An exposed leucine, set between a proline and a methionine on a short helical stretch, marks the binding site on this target, a HalOD1 output domain-containing protein from an unclassified Haladaptatus (the sequence may be a single domain of it). Acidic side chains border this nonpolar patch.

Target sequence: MDDTNTQTPPIDPPRTTRSPHTPMSELVIQAVADAEECDPLMIAPPLYDVIDPDALDAIYARASPRIEFDYADYHIEITPARRVTLQTQ

The binder is a nanobody, numbered sequentially along its chain and not by an antibody scheme.

Starting design: QVQLVESGGGLVQAGGSLRLSCAASGFIESIVAAHWYRQAPGKEREWVAAISLDTPETHYADSVKGRFTISRDNAKNTVYLQMNSLKPEDTAVYYCNVLERRSRFYPDQYWGQGTQVTVSA

Structure prediction before any mutation:
């Protein structure tokens, strides 16, 4: 396994190397907020109580797995296309 | 620092009413939302209601809809939970939780120490 250099995240070349993308945790919360028709701060429990949002974001920084979990009375699926789907339970 | 004091709990007969208060002190920044939670002995903490402090938005758990009303008095930095038609299953310690604006997804949270509500048959 070869992690041979300092390909650390860019220090801040924000205009040419950054992609305007929303963190996956934000997409999940926004999808639930849209389904509930409410402000994300009104959803309980907060996403942090169910799944670590930083860990979720980190997974999708370099990969696009399929992940499923339950949150706020929904079954959540994140597809490899980075789409969030909700099923009411 | 922010301190929250819940009050208004007590012993009440089924069918009765109580009004809980959550008074905030030390607030300098905007509090943007408040929630009530409850926890019965031996059970997990359960969400009850939420109120936005920026909009008229309120939300309730299905188990309390139509019986409980969350409200606020911004002049007193206080959030209320009016609980009507109380049932023995509403018996719990009720906790106030307020959210401070830092990020809509990772807000700073503050919790009170709780107030006991006991509903007798």
């Amino acid at each position: 396994m070869d992690d041979t250099n300092t390909q650390t995240p860019p220090i801040d070349p924000p205009r040419t190397t950054r992609s305007p993308h929303t963190p996956m945790s934000e997409l999940v919360i926004q999808a639930v907020a849209d389904a509930e028709e409410c402000d994300p701060l009104m959803i309980a429990p907060p996403l942090y109580d169910v799944i670590d949002p930083d860990a979720l974001d980190a997974i999708y920084a370099r990969a696009s797995p399929r992940i499923e979990f339950d949150y706020a009375d929904y079954h959540i699926e994140i597809t490899p296309a980075r789409r969030v789907t909700l099923q009411t339970q | 620092q922010v301190q929250l004091v819940e009050s208004g709990g007590g012993l009440v007969q089924a069918g009765g009413s109580l009004r809980l208060s959550c008074a905030a002190s030390g607030f300098i920044e905007s509090i943007v939302a408040a929630h009530w939670y409850r926890q019965a002995p031996g059970k997990e903490r359960e969400w009850v209601a939420a109120i936005s402090l920026d909009t008229p938005e309120t939300h309730y758990a299905d188990s309390v809809k139509g019986r409980f009303t969350i409200s606020r008095d911004n002049a007193k930095n206080t959030v209320y939970l009016q609980m009507n038609s109380l049932k023995p299953e509403d018996t719990a310690v009720y906790y106030c939780n307020v959210l401070e604006r830092r990020s809509r997804f990772y807000p700073d949270q503050y919790w009170g120490q709780g107030t006991q509500v006991t509903v007798s048959a």

All structures and binding effects here are computed by a predictive model, not measured.

At the start, the binder's Val32, Leu99 and Pro107 surround that leucine, the target's Leu41. CDR2 covers the target's Met42, while CDR3 reaches Glu26, Ile29, Pro40 and Asp54. Mutations below are always in the binder, and the residues they touch belong to the target.

The first variant changes glutamate 57 to arginine in CDR2. The glutamate rests against Cys38 and Met42 and hydrogen-bonds to the backbone of Asp39. Relative to the starting design, predicted binding deteriorates. No reliable pose emerges, so it is unclear why a positive charge fails to help beside this acidic stretch.

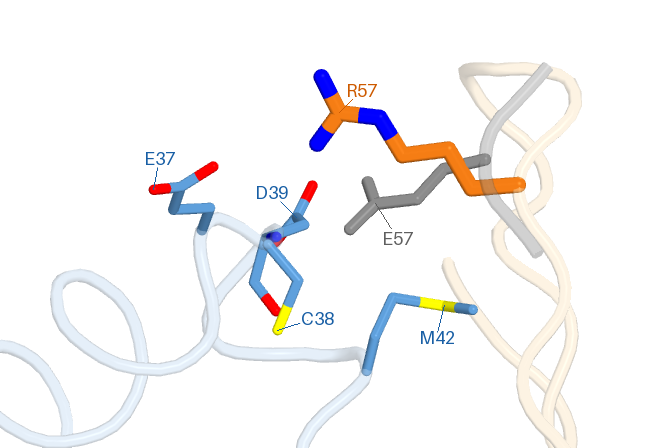
Glutamate 57 to arginine near Glu37, Cys38, Asp39 and Met42, with the old side chain gray, the new one orange and target residues blue. Each close-up shows one of several predicted models, with close polar atoms joined by dashes; the text goes by what most predictions agree on, which may be fewer bonds.

In CDR1, Val32 sits against Leu41. If the starting design takes on valine 32 to threonine, its engagement with the target will likely be preserved. The pose is uncertain, though, so this is only weak evidence that a polar group of similar size is tolerated here.

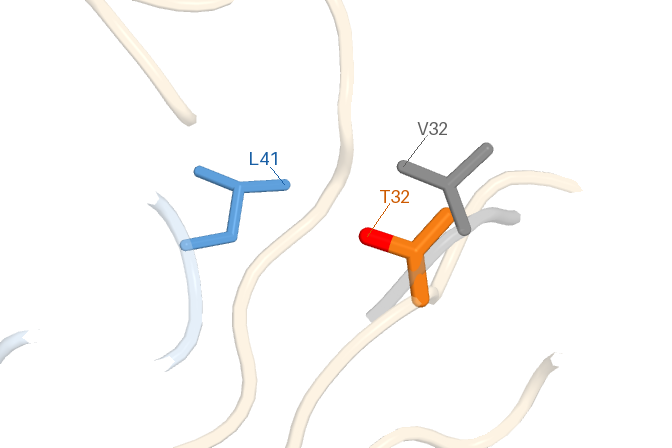
Valine 32 to threonine beside the target's Leu41.

Another variant pairs glutamate 57 to arginine with arginine 104 to tyrosine, replacing the residue on Cys38, Asp39 and Met42 and a CDR3 residue that lies on Pro40. With both applied, binding is predicted to be reduced from the start. The model again settles on no dependable pose, leaving the cause open.

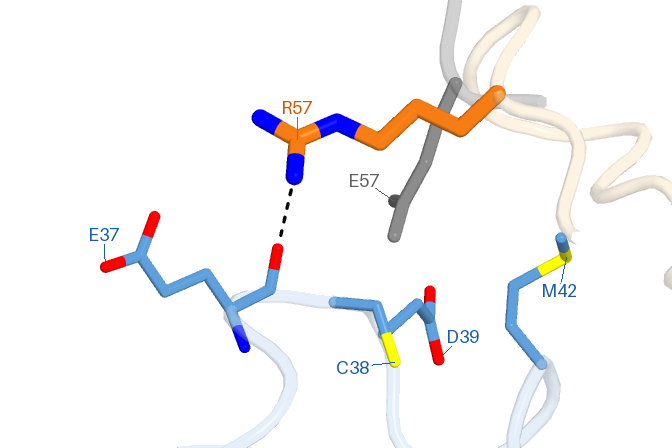
Glutamate 57 to arginine, with the target's Glu37, Cys38, Asp39 and Met42.

Glutamate 57 to arginine and arginine 104 to tyrosine are next joined by proline 107 to alanine, at a CDR3 position touching Leu41. Relative to the start, the trio is predicted to favor complex formation strongly, and it becomes the best design so far.

The nanobody shifts on the target. Arg57 hydrogen-bonds to the backbone of Glu36, Tyr104 lies on Pro40 and Gln30 and hydrogen-bonds to the latter, and Ala107 keeps the contact with Leu41. The binder's His35 leaves Leu41 and Met42 for Pro46, its His59 lets go of Met42, and its framework Tyr37 gains a hydrogen bond to Asp49. Only the alanine separates this variant from the previous one, so it makes the difference in this background, perhaps because removing the proline ring lets CDR3 settle differently.

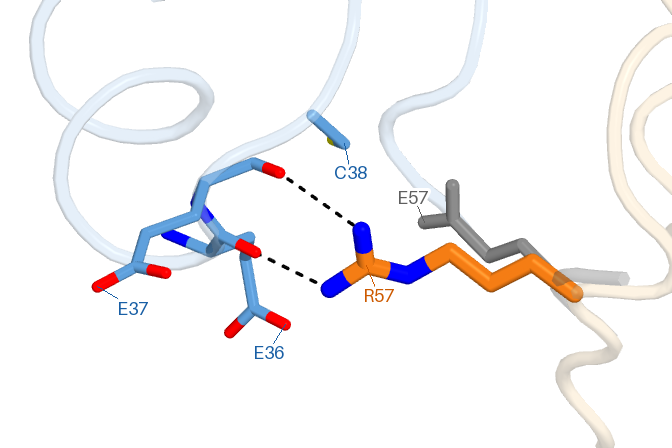
Glutamate 57 to arginine near Glu36, Glu37 and Cys38, with the old binder laid onto the new pose.

On this new base, valine 32 to threonine is combined with aspartate 108 to arginine. The valine contacts Leu41, whereas the CDR3 aspartate has no stable partner on the target. The computed verdict is greatly reduced binding. The pose moves, Thr32 only grazes Leu41, and Arg108 finds no lasting contact. Weaker nonpolar packing or a charge reversal that disturbs CDR3 could be responsible.

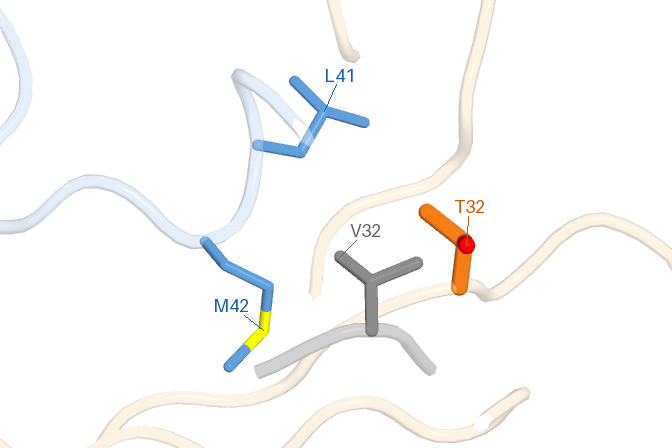
Valine 32 to threonine beside the target's Leu41 and Met42.

Tyrosine 106 to tryptophan enlarges a CDR3 residue that now only brushes Leu41. Against the best design so far, modelled binding deteriorates. The tryptophan touches Glu26 and Leu41 lightly, which suggests that the larger ring finds no snug place to sit.

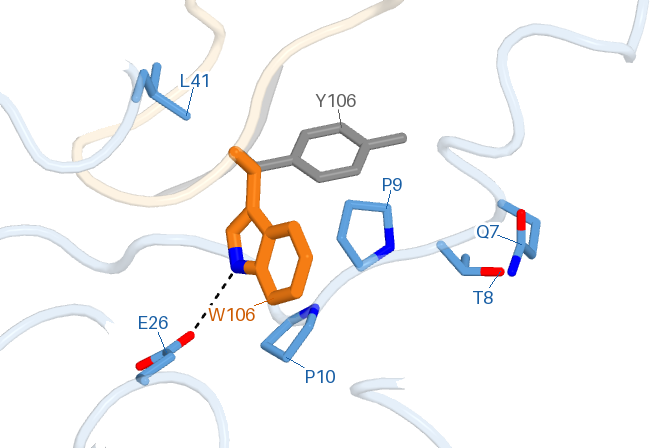
Tyrosine 106 to tryptophan, with Glu26, Leu41 and the target's Gln7 to Pro10.

The binder's Tyr104 lies against Gln30 and Pro40 and hydrogen-bonds to Gln30. If the original residue is restored by tyrosine 104 to arginine, engagement will likely be impaired. Arginine keeps the hydrogen bond and the Pro40 contact but no longer packs against Gln30. The flat ring therefore seems to contribute something beyond hydrogen bonding.

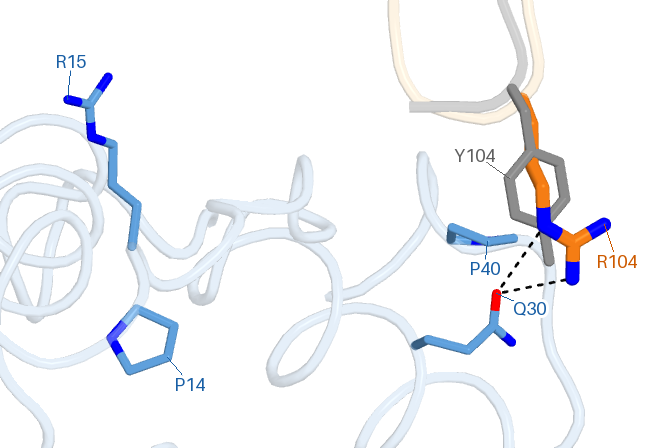
Tyrosine 104 to arginine among the target's Pro14, Arg15, Gln30 and Pro40.

One variant combines serine 103 to glycine, phenylalanine 105 to asparagine and glutamine 109 to tryptophan, all in CDR3. The serine skims Leu41, the phenylalanine nestles among Glu26, Ile29, Gln30 and Pro40, and the glutamine hydrogen-bonds to Tyr48. With these applied, binding is expected to be sharply reduced. No trustworthy pose remains. Losing the phenyl ring is a plausible cause, but the other mutations may share the blame.

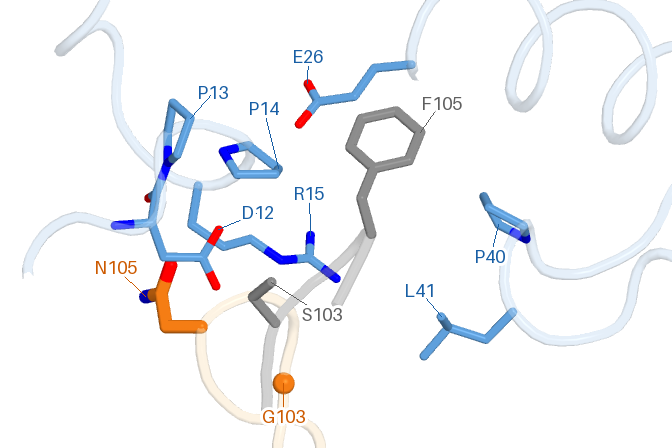
Phenylalanine 105 to asparagine and serine 103 to glycine, laid onto the earlier design's pose near Pro14, Arg15, Glu26, Pro40 and Leu41.

Phenylalanine 105 to arginine with glutamine 109 to isoleucine again replaces the ring beside Ile29 and Pro40 and the hydrogen bond to Tyr48. Relative to the best design so far, the pair is predicted to disfavor complex formation heavily. The model cannot place the binder with confidence. Arginine could in principle pair with Glu26, but it probably fits the nonpolar surface poorly, and isoleucine cannot make the glutamine's hydrogen bond.

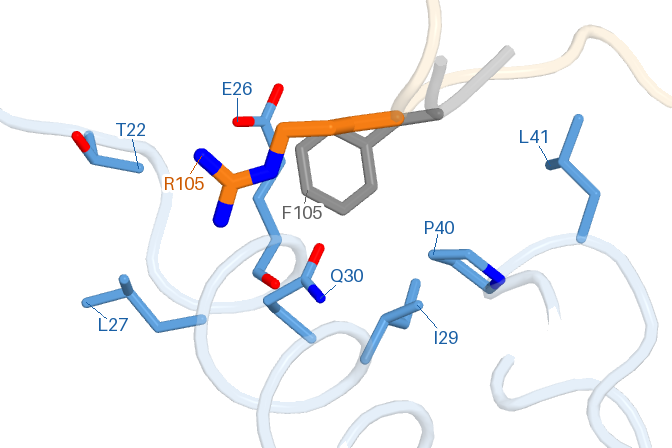
Phenylalanine 105 to arginine, with the target's Glu26, Ile29, Gln30, Pro40 and Leu41.

Glutamate 29 to proline in CDR1 and leucine 53 to isoleucine in CDR2 alter residues with no persistent target contact. The predicted verdict is improved binding, and both mutations join the best design so far. Neither new residue settles against the target, so contacts do not explain the gain. A stiffer CDR1, or less negative charge near an acidic target, might contribute.

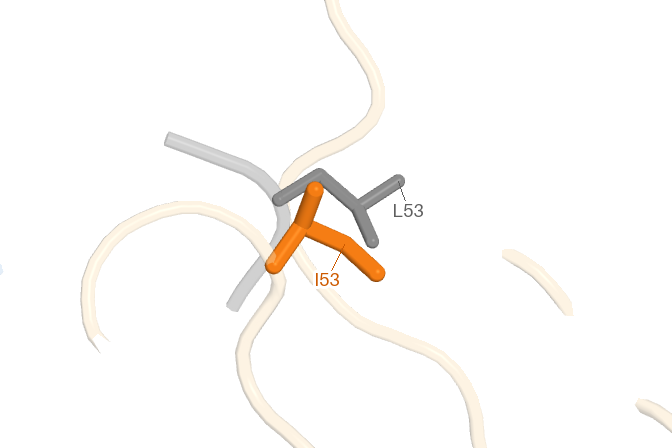
Leucine 53 to isoleucine, with no target residue close enough to be drawn.

The next variant carries valine 32 to isoleucine, arginine 57 to serine and tyrosine 104 to arginine. The valine rests on Leu41, the arginine holds Glu36 by a salt bridge and a backbone hydrogen bond, and the tyrosine covers Gln30 and Pro40. Compared with the best design so far, predicted binding deteriorates severely. There is no reliable pose to inspect. The change at 104 is unfavorable even alone, and serine cannot form the salt bridge, so several losses may add up.

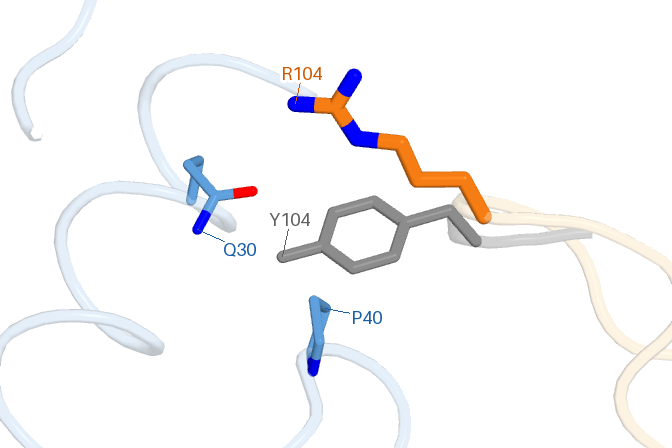
Tyrosine 104 to arginine beside Gln30 and Pro40, with the variant laid onto the earlier design's pose.

In CDR3, Leu99 makes only glancing contact with Leu41 and Tyr48. If the binder takes on leucine 99 to lysine, its engagement will likely be greatly impaired. The lysine holds no steady contact, although Arg57 picks up Cys38. The lost contacts seem too light to explain so large a drop; the cost may lie in placing a charge near nonpolar surface or in unsettling the loop.

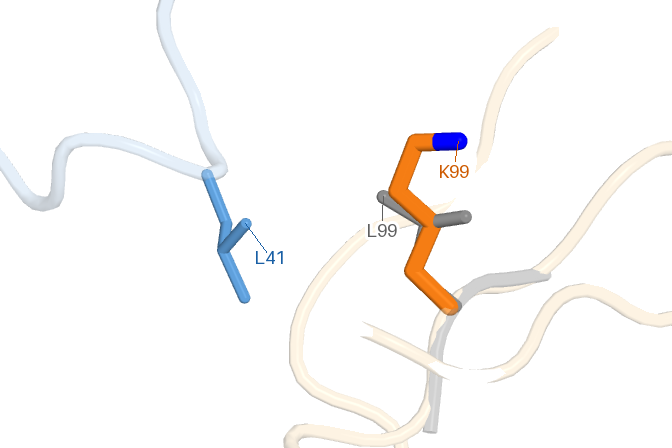
Leucine 99 to lysine near Leu41, with the old binder laid onto the new pose.

Valine 32 to methionine puts a longer, flexible side chain where the valine meets Leu41. With it applied, binding is expected to be reduced. The methionine loses Leu41 and only skims Asp39 and Met42, suggesting that a compact shape matters here as well as nonpolar character.

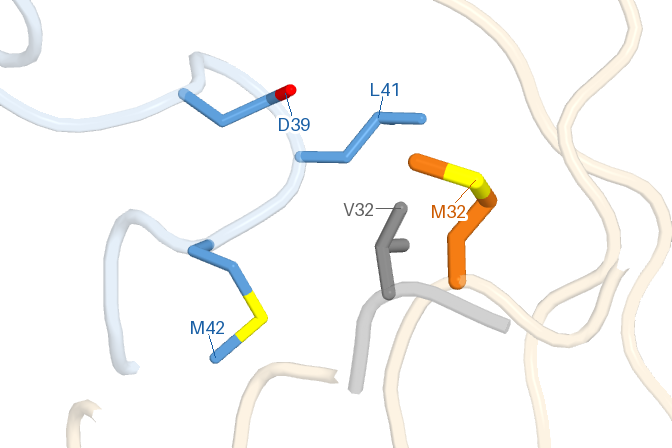
Valine 32 to methionine among the target's Asp39, Leu41 and Met42.

Arginine 57 to lysine and leucine 99 to arginine together replace the partner of Glu36 and the residue that grazes Leu41 and Tyr48. Relative to the best design so far, they are predicted to disfavor complex formation strongly. Lys57 gives up Glu36 and just brushes Glu37 and Cys38, while Arg99 lies on Pro46. Either could be at fault, though the result agrees with the earlier sign that position 99 dislikes a positive charge.

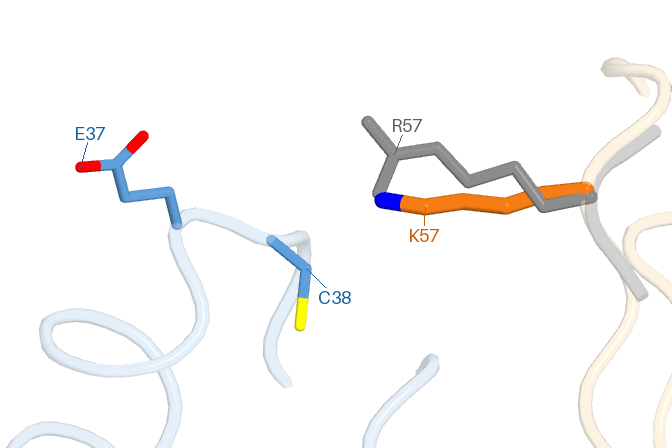
Arginine 57 to lysine near Glu37 and Cys38, with the old binder laid onto the new pose.

Arginine 101 to tyrosine comes with phenylalanine 105 to serine. The CDR3 arginine forms a salt bridge with Asp39 and leans on Leu41, and the phenylalanine covers Glu26, Ile29, Gln30 and Pro40. The computed verdict is much reduced binding. No convincing pose is found, plausibly because a charge pair and a broad nonpolar contact disappear together.

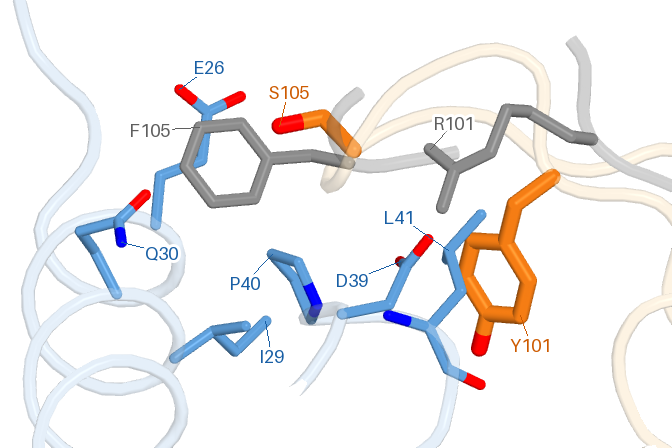
Phenylalanine 105 to serine and arginine 101 to tyrosine, laid onto the earlier design's pose near Glu26, Ile29, Gln30, Asp39, Pro40 and Leu41.

A further variant combines alanine 33 to leucine, serine 52 to arginine and tyrosine 104 to histidine. The CDR1 alanine lightly touches Leu41, the CDR2 serine sits against Met42, and the tyrosine engages Gln30 and Pro40. Against the best design so far, modelled binding deteriorates steeply. The pose is unresolved. Two much larger side chains may crowd Leu41 and Met42, and histidine may be a poor substitute for tyrosine, but these effects cannot be separated.

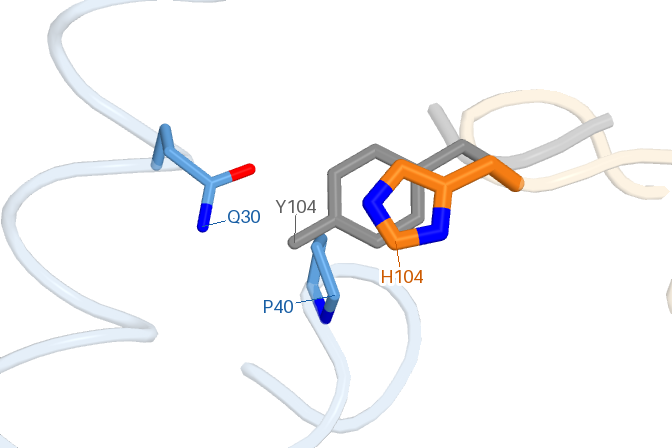
Tyrosine 104 to histidine beside the target's Gln30 and Pro40.

Alanine 33 to valine is tried alone at that same light contact with Leu41. If the binder takes it on, engagement will likely be enhanced, and this variant becomes the best design so far. Val33 still only grazes Leu41, while Arg57 gains contact with Cys38. That contact also appears in the unfavorable Lys99 variant, so it is not a sufficient explanation. The valine may fill a little space or steady the loop.

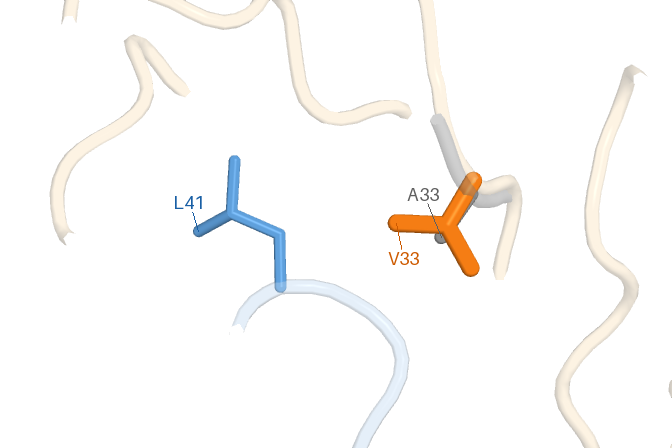
Alanine 33 to valine beside the target's Leu41.

Serine 30 to asparagine in CDR1 and aspartate 54 to asparagine in CDR2 change binder residues that have no lasting target contact. With both applied, predicted binding is maintained at about the same level, and they are not carried forward. Neither asparagine engages the target. The binder's framework Arg45 gains a salt bridge with Asp49, without evident benefit.

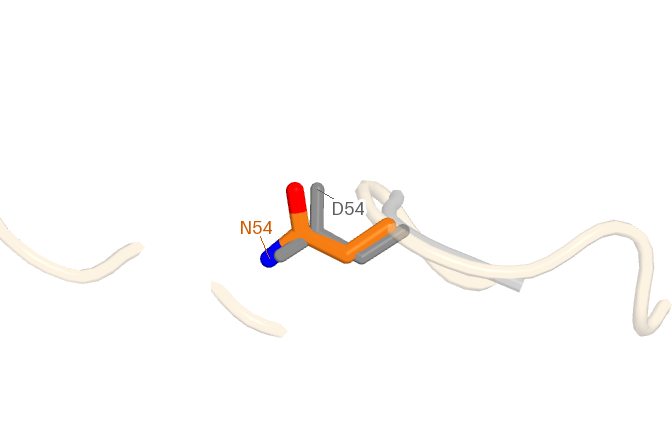
Aspartate 54 to asparagine, with no target residue near enough to be drawn.

The best design overall carries glutamate 29 to proline, alanine 33 to valine, leucine 53 to isoleucine, glutamate 57 to arginine, arginine 104 to tyrosine and proline 107 to alanine. It is predicted to bind far better than the start, with a confidently modelled interface.

Final design: QVQLVESGGGLVQAGGSLRLSCAASGFIPSIVVAHWYRQAPGKEREWVAAISIDTPRTHYADSVKGRFTISRDNAKNTVYLQMNSLKPEDTAVYYCNVLERRSYFYADQYWGQGTQVTVSA

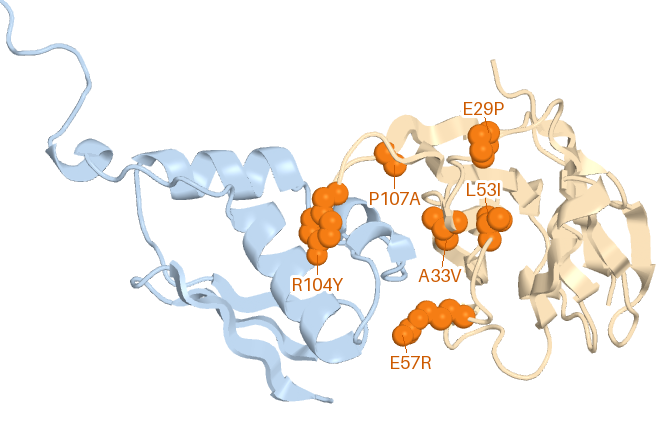
The whole final complex, with the target pale blue, the binder pale orange and side chains that differ from the start shown as orange spheres.

For this target, the predictions favor compact nonpolar side chains around Leu41: valine at binder positions 32 and 33, alanine at 107, and leucine retained at 99. They favor aromatic rings over Gln30 and Pro40, with Tyr104 adding a hydrogen bond to Gln30 and Phe105 extending to Glu26 and Ile29. Every variant lacking that phenylalanine fares much worse, although none changes it alone.

Polar partners meet the acidic border in the final model, with Arg101 on Asp39, Tyr106 on Glu26 and Tyr37 on Asp49. The binder's Ser52 rests on Met42, its His35, Trp47 and His59 cover Ala44 to Pro46, and its Gln109 lies on Tyr48. Arg57 sits on Cys38, but appears in favorable designs only alongside Tyr104 and Ala107.

The predictions argue against a positive charge at 99, methionine at 32, tryptophan at 106 and arginine at 104. Although the target is acidic, they give no general reward for added positive charge, and favor a close fit around Pro40 and Leu41.